# Fitting a minibinder to a bacterial alcohol dehydrogenase-like domain

How do you cover a greasy surface that has polar groups scattered through it? Nonpolar side chains gain from being hidden from water, while a buried polar group needs a partner to replace the water it loses. That is the problem at this largely helical site on our target, a bacterial Fe-containing alcohol dehydrogenase-like C-terminal domain-containing protein. Every structure and binding outcome we will discuss comes from a prediction model, with nothing measured.

Here is the target: MHSMAHQLGSEYDLPHGATNAILLPYVMEFNMEACPEKFANIAKAMGVDTSAAKSIEEAAKMAVDAVRKLSKQVGIPSLKETAFNPADVEKLAEQAMRDVCTGGNPREVTKEDIMNLYMKAYEG

And here is our starting binder, 68 residues long: SFILRAFLPKLSPEGRSIVKGLIEKVKEDVPDYEEVEEEMEEAIEEAKTKEEALLLVIEVYVYYLVNN

Backbone model:
């Protein structure tokens, strides 16, 4: 996630904090499949009642849903509302892949994954 | 820390509850909370609004919980 936000700051002079906030729920959704127990525990820590969940995967998604709800409540924009240009998405993904500081991601990440994440955040 | 203690009261009751829950979980699960606290303080100082700061703080806690 930090690599993706870094490229947006470099290309468009967007604030790092704003771009990380925009990307957060999409990166969480991408990663929750790799560590569903950890995401279910995050949901519980956020005060979400996971007892209704039918599976660990459903409970993990509740963490993502809580962040999405909060982002909407506080007015975090989509990438569409920024200077981000979807025509640049492949270039940005290639640049993000070169940044080894992203090596802490729980899933393997491809260029295509990064492109999809940018486009999901763009569509809002 | 001083920055976090000044930040939490600026949040809504819901936001404050979320962040406090995440702090408690990080203290249980992550060996070096002082490092987490430093990154979180940097995120707060970087943010342009308290709303951005809230999401960045959550992101830092989520990062450490997932990677530990």
């Amino acid at each position: 996630m930090h690599s993706m936000a870094h490229q947006l700051g470099s290309e468009y002079d967007l604030p790092h904090g704003a771009t990380n906030a925009i990307l957060l729920p999409y990166v969480m959704e991408f990663n929750m499949e790799a560590c569903p127990e950890k995401f279910a525990n995050i949901a519980k820590a956020m005060g979400v009642d996971t007892s209704a969940a039918k599976s660990i995967e459903e409970a993990a998604k509740m963490a993502v849903d809580a962040v999405r709800k909060l982002s909407k409540q506080v007015g975090i924009p989509s990438l569409k509302e920024t200077a981000f240009n979807p025509a640049d998405v492949e270039k940005l993904a290639e640049q993000a892949m070169r940044d080894v500081c992203t090596g802490g991601n729980p899933r393997e990440v491809t260029k295509e994954d990064i492109m999809n994440l940018y486009m999901k955040a763009y569509e809002g | 820390s001083f920055i976090l203690r000044a930040f939490l009261p600026k949040l809504s009751p819901e936001g404050r509850s979320i962040v406090k829950g995440l702090i408690e979980k990080v203290k249980e699960d992550v060996p070096d909370y002082e490092e987490v606290e430093e990154e979180m303080e940097e995120a707060i100082e970087e943010a342009k609004t308290k709303e951005e700061a809230l999401l960045l703080v959550i992101e830092v806690y989520v990062y450490y919980l997932v990677n530990n």

The binder's fourth helix lays L54, L55, I58, V62, L65 and V66 across the site, while its second helix brings I18, L22 and K25 against the target's A45 and M46. We build each variant on the best design so far, the incumbent, and compare the two.

## V66L

Following V66L, the binder is predicted to bind far less tightly. Its V66, on the fourth helix, rests against the target's F39 and P106 and makes a backbone hydrogen bond with the target's K38. Leucine keeps that packing and reaches the target's N31, but loses the bond. The pose shifts, and binder L22 leaves the target's M46. Leucine's longer shape probably cannot fit without moving the binder.

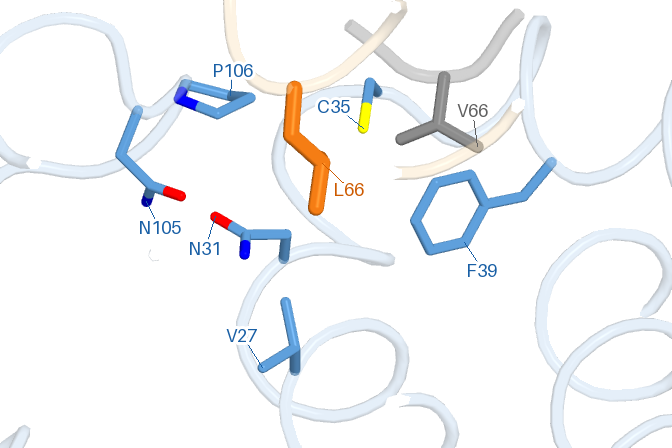
V66L beside target N31, F39 and P106, with the old binder laid onto the new pose, the old side chain gray, the new one orange and target residues blue. In every panel, a dashed line is a polar contact in that particular model; the description keeps to bonds found in a majority of the models.

## L56D

With L56D in place, the target is engaged better in the model. The fourth-helix leucine touches the target's G17 and N20, whereas aspartate keeps only G17. Elsewhere, binder L55, E59 and V62 gain packing against target S71, H2 and F39, respectively. A shorter side chain may let the helix settle more closely. This variant becomes the incumbent.

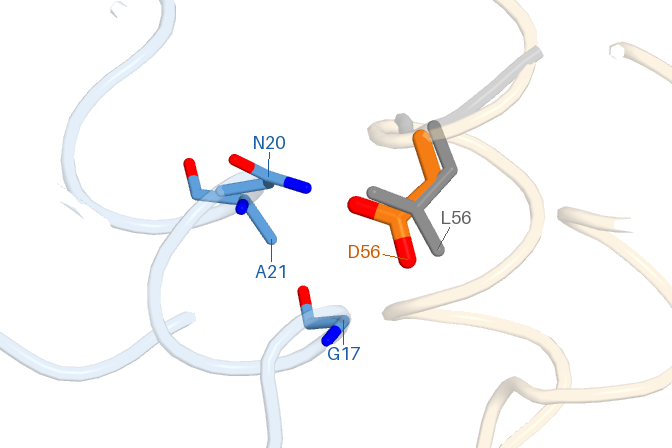
L56D near target G17, N20 and A21.

## V66I

The V66I change is predicted to be about neutral for binding. Isoleucine branches close to the backbone, as valine does, which may be why it preserves the hydrogen bond to target K38 and the packing on F39 and P106. An added contact with target C35 brings no clear benefit, so we keep valine.

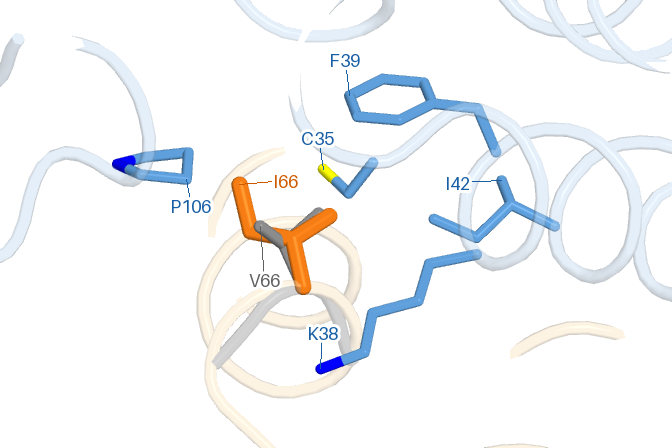
V66I among target C35, K38, F39, I42 and P106.

## V66P

Following V66P, we expect much weaker binding. Proline gives up valine's packing and hydrogen bond, and only grazes the target's K38. The pose shifts, separating binder L22 from target M46. Proline's ring constrains the backbone and plausibly distorts the end of this helix. Valine stays.

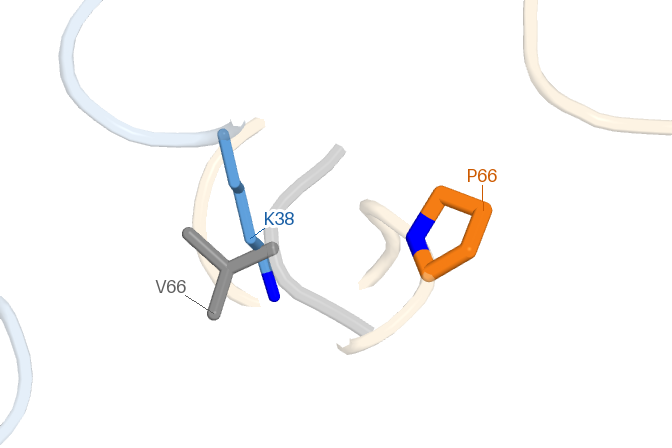
V66P and target K38, with the old binder laid onto the new pose.

## E52S+L55F+D56N+V62Q

With E52S+L55F+D56N+V62Q in place, modelled engagement is worse than the incumbent's. All four sit on the fourth helix. F55 adds target L24, V67, L70 and V74 to leucine's contacts, and N56 hydrogen-bonds to target N20. But S52 loses target A18, and Q62 merely brushes target M28, F39 and I42, where valine packs. An amide on that oily patch is a plausible cost, though we cannot separate the mutations. We keep none.

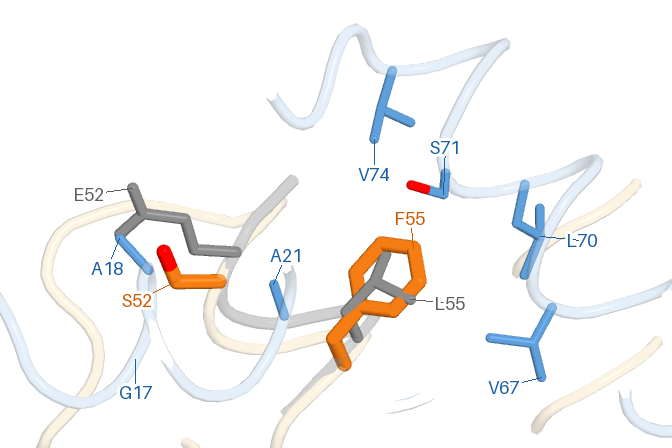
L55F and E52S near target G17, A18, A21, L70 and V74.

## I18D+K25R+E52I+L54F

The I18D+K25R+E52I+L54F change hurts predicted binding severely. The model cannot place this binder with confidence, so we have no new contacts to read. In the incumbent, I18 lies on target M46 and L54 on target L70. A charge at the first position or a rigid ring at the second could disrupt that packing, but either is conjecture. The incumbent stands.

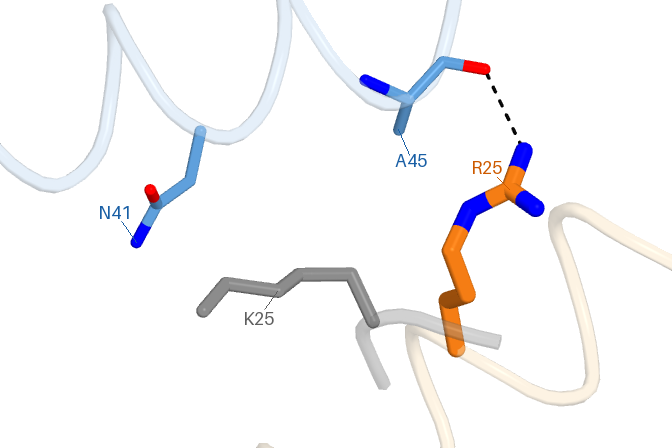
K25R with target N41 and A45.

## G15E+K48E+E52V+Y63H

Following G15E+K48E+E52V+Y63H, the binder is expected to bind more tightly. The contacts change little. E15, on the second helix, skims target V74 as well as L70. Loop residue 48 still meets target P15, residue 52 still covers target G17 and A18, and H63 newly grazes target G104. Binder K25 gains target N41, while V62 loses target F39.

Valine may suit the small, nonpolar G17 and A18 surface better than glutamate, but no mutation is tested alone. All four join D56 in the new incumbent.

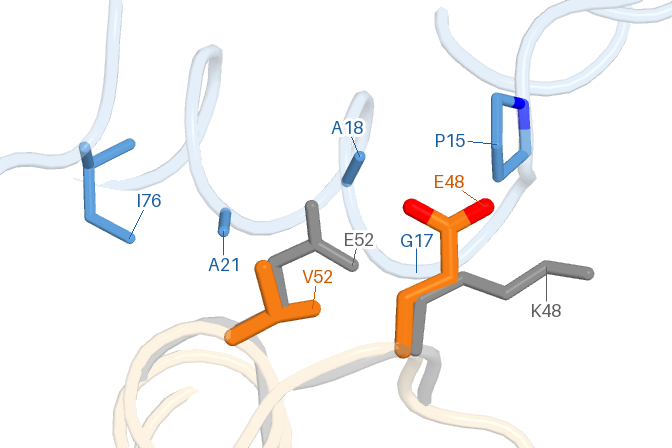
E52V and K48E near target P15, G17 and A18.

## E14R

With E14R in place, the target is engaged about equally well in the model. Glutamate, on the second helix, hardly reaches the target's Q73, while arginine hydrogen-bonds to the backbone of the target's M46. At the edge of an interface, such a bond may simply replace one to water. We retain E14.

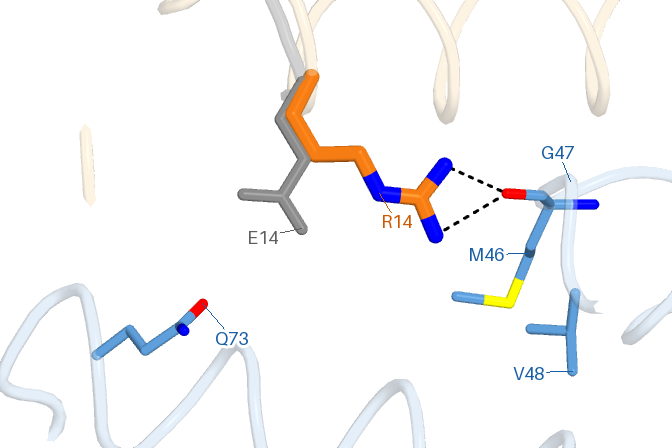
E14R near target M46, G47, V48 and Q73.

## V66I

The V66I change, made on this incumbent, hurts predicted binding. Isoleucine still packs against target F39 and P106, but now the backbone hydrogen bond to K38 disappears, as does the contact between binder L22 and target M46. Its extra carbon seems tolerable only when the surrounding interface can absorb it. We stay with valine.

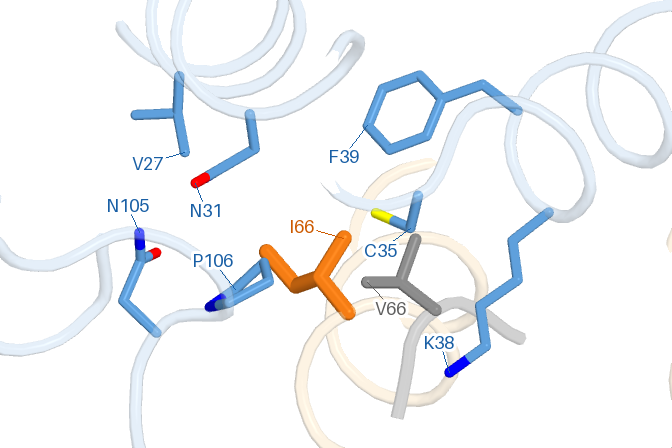
V66I surrounded by target C35, K38, F39 and P106.

## E14D+E48D+E51F+D56Y

Following E14D+E48D+E51F+D56Y, predicted binding is weaker. The shorter aspartates draw back, D14 from target Q73 and D48 from target P15, while F51 meets target V74 just as glutamate does. In the incumbent, D56 hydrogen-bonds to the backbone of target A21. Tyrosine forfeits that bond and spreads over target H16, G17 and N20. That trade may contribute, though the effects are entangled. Nothing carries forward.

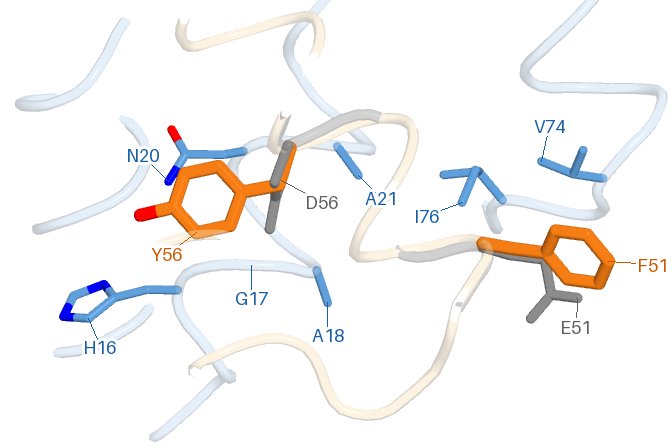
D56Y and E51F near target H16, G17, N20, A21 and V74.

## E15N+E48D+L54R+N67T

With E15N+E48D+L54R+N67T in place, modelled engagement is far worse, and no reliable pose emerges. In the incumbent, residues 15 and 67 touch the target only lightly, and residue 48 lies against its P15. My main suspect is L54R, which puts a charge where leucine covers the target's L70, but this variant cannot establish that. We discard the set.

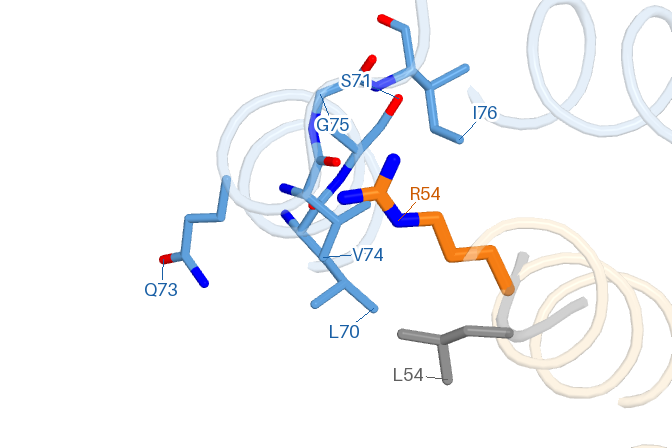
L54R near target L70, S71, Q73 and V74, with the variant laid onto the earlier design's pose.

## I3V

The I3V change is neutral for predicted binding. Neither residue, on the binder's first helix, makes a lasting contact with the target, so trimming a carbon here presumably goes unnoticed. I3 remains.

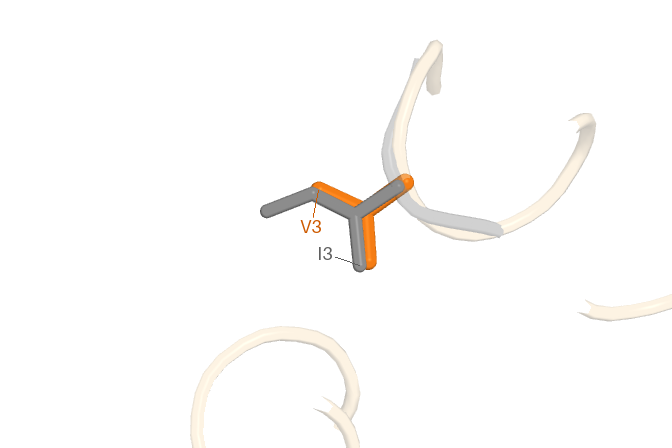
I3V, with no target residue close enough to draw.

## E59G

Following E59G, the binder is predicted to bind about as tightly as the incumbent. You might find that surprising. The fourth-helix glutamate packs against target M1, H2 and L24 and hydrogen-bonds to H2, whereas glycine only brushes L24. Perhaps those contacts just repay the cost of taking a carboxylate out of water. With no gain, we keep E59.

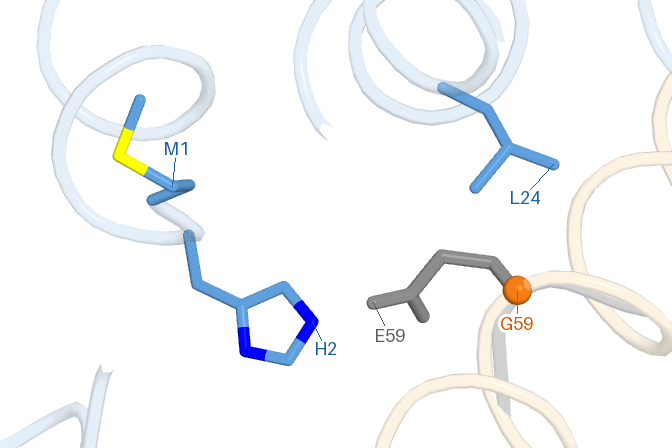
E59G beside target M1, H2 and L24.

## G21W

With G21W in place, the target is engaged far worse in the model. The binder's G21, on the second helix, just grazes the target's A45. Tryptophan packs on both N41 and A45, but binder L22 loses target M46, K25 loses A45, and V66 loses its hydrogen bond to K38. The ring appears to act as a wedge, so glycine stays.

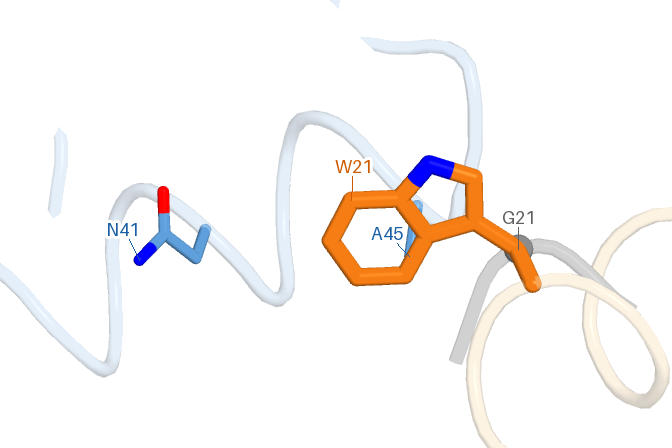
G21W against target N41 and A45.

## L54I+L55E+E59R+N67S

The L54I+L55E+E59R+N67S change greatly weakens predicted binding and leaves the pose uncertain. The incumbent's L55 nestles among target A21, S71 and I76, where a carboxylate would find no counter-charge. That is a reasonable suspect, but reshaping residue 54 or reversing the charge at 59 could matter too. We adopt none of them.

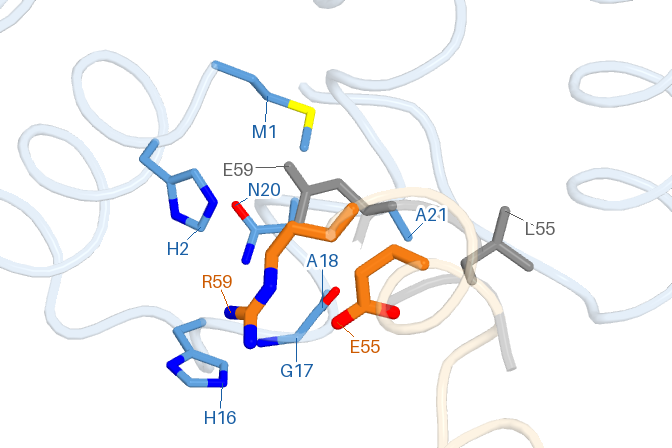
L55E and E59R near target M1, H2, G17, A18, N20 and A21.

## K25L

Following K25L, we expect binding much like the incumbent's. Leucine keeps this second-helix lysine's contacts with target N41 and A45 and adds I42. Lysine's hydrocarbon stem may already supply the useful packing. A few new contacts elsewhere bring no clear gain, and K25 is retained.

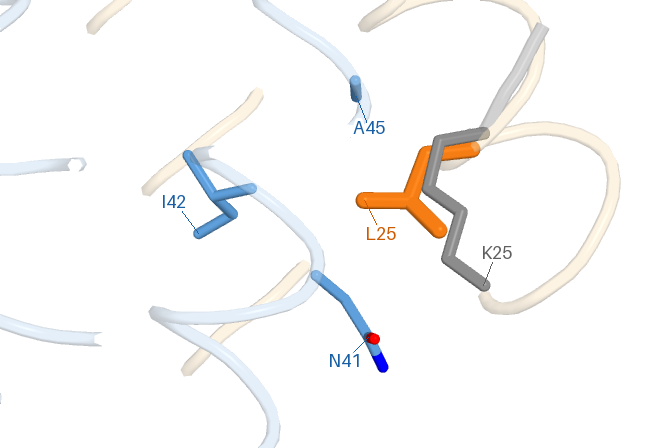
K25L beside target N41, I42 and A45.

## G21E

With G21E in place, modelled engagement is far worse. Glutamate presses on the target's A45, which glycine only skims, and binder L22 again loses target M46. Since a charged side chain and an aromatic one behave alike here, lack of room is the likeliest explanation. We keep glycine.

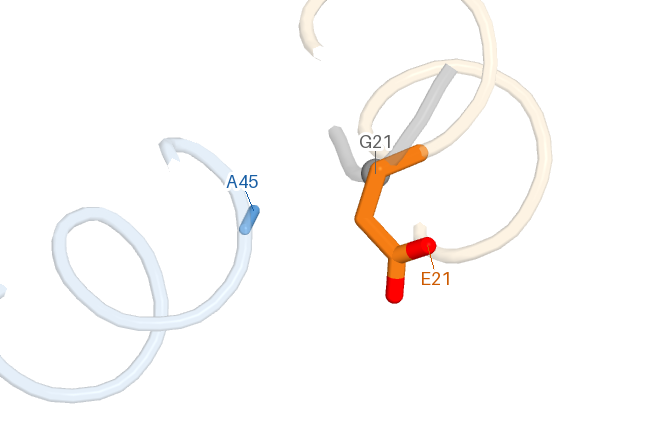
G21E next to target A45.

## The final design

Our best design overall carries G15E+K48E+E52V+L56D+Y63H. It is predicted to bind far better than the starting binder, with a confidently modelled interface.

Its sequence is: SFILRAFLPKLSPEERSIVKGLIEKVKEDVPDYEEVEEEMEEAIEEAETKEVALLDVIEVYVHYLVNN

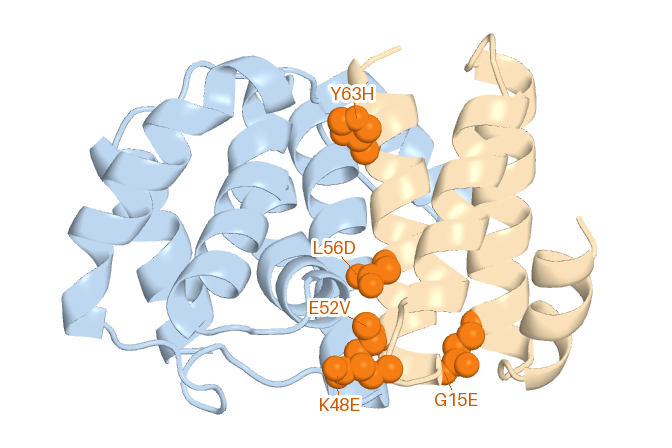
The whole final complex, with the target pale blue, the binder pale orange and side chains that differ from the start shown as orange spheres.

## What this target wants

The predictions favor a nonpolar stripe along the binder's fourth helix, with L54 on target L70, L55 among A21, S71 and I76, I58 on L24, V62 on M28 and I42, and L65 on I42. Charged or polar replacements in this stripe appear only in losing combinations, so they are best avoided, though none is tested alone.

At position 66, they favor valine, packed on target F39 and P106 with its backbone bonded to K38. Leucine and proline are costly, and isoleucine is neutral at best. Position 56 prefers aspartate to leucine, and V52 has support only as part of a group.

On the second helix, the predictions favor I18 and L22 against target M46, with glycine at 21 leaving room for them. Loss of the L22 contact repeatedly accompanies weaker predicted binding. Positions 3, 14, 25 and 59 tolerate the substitutions we have seen. Above all, avoid bulk at 21 and 66, where a bigger side chain can gain a local contact while costing others across the interface.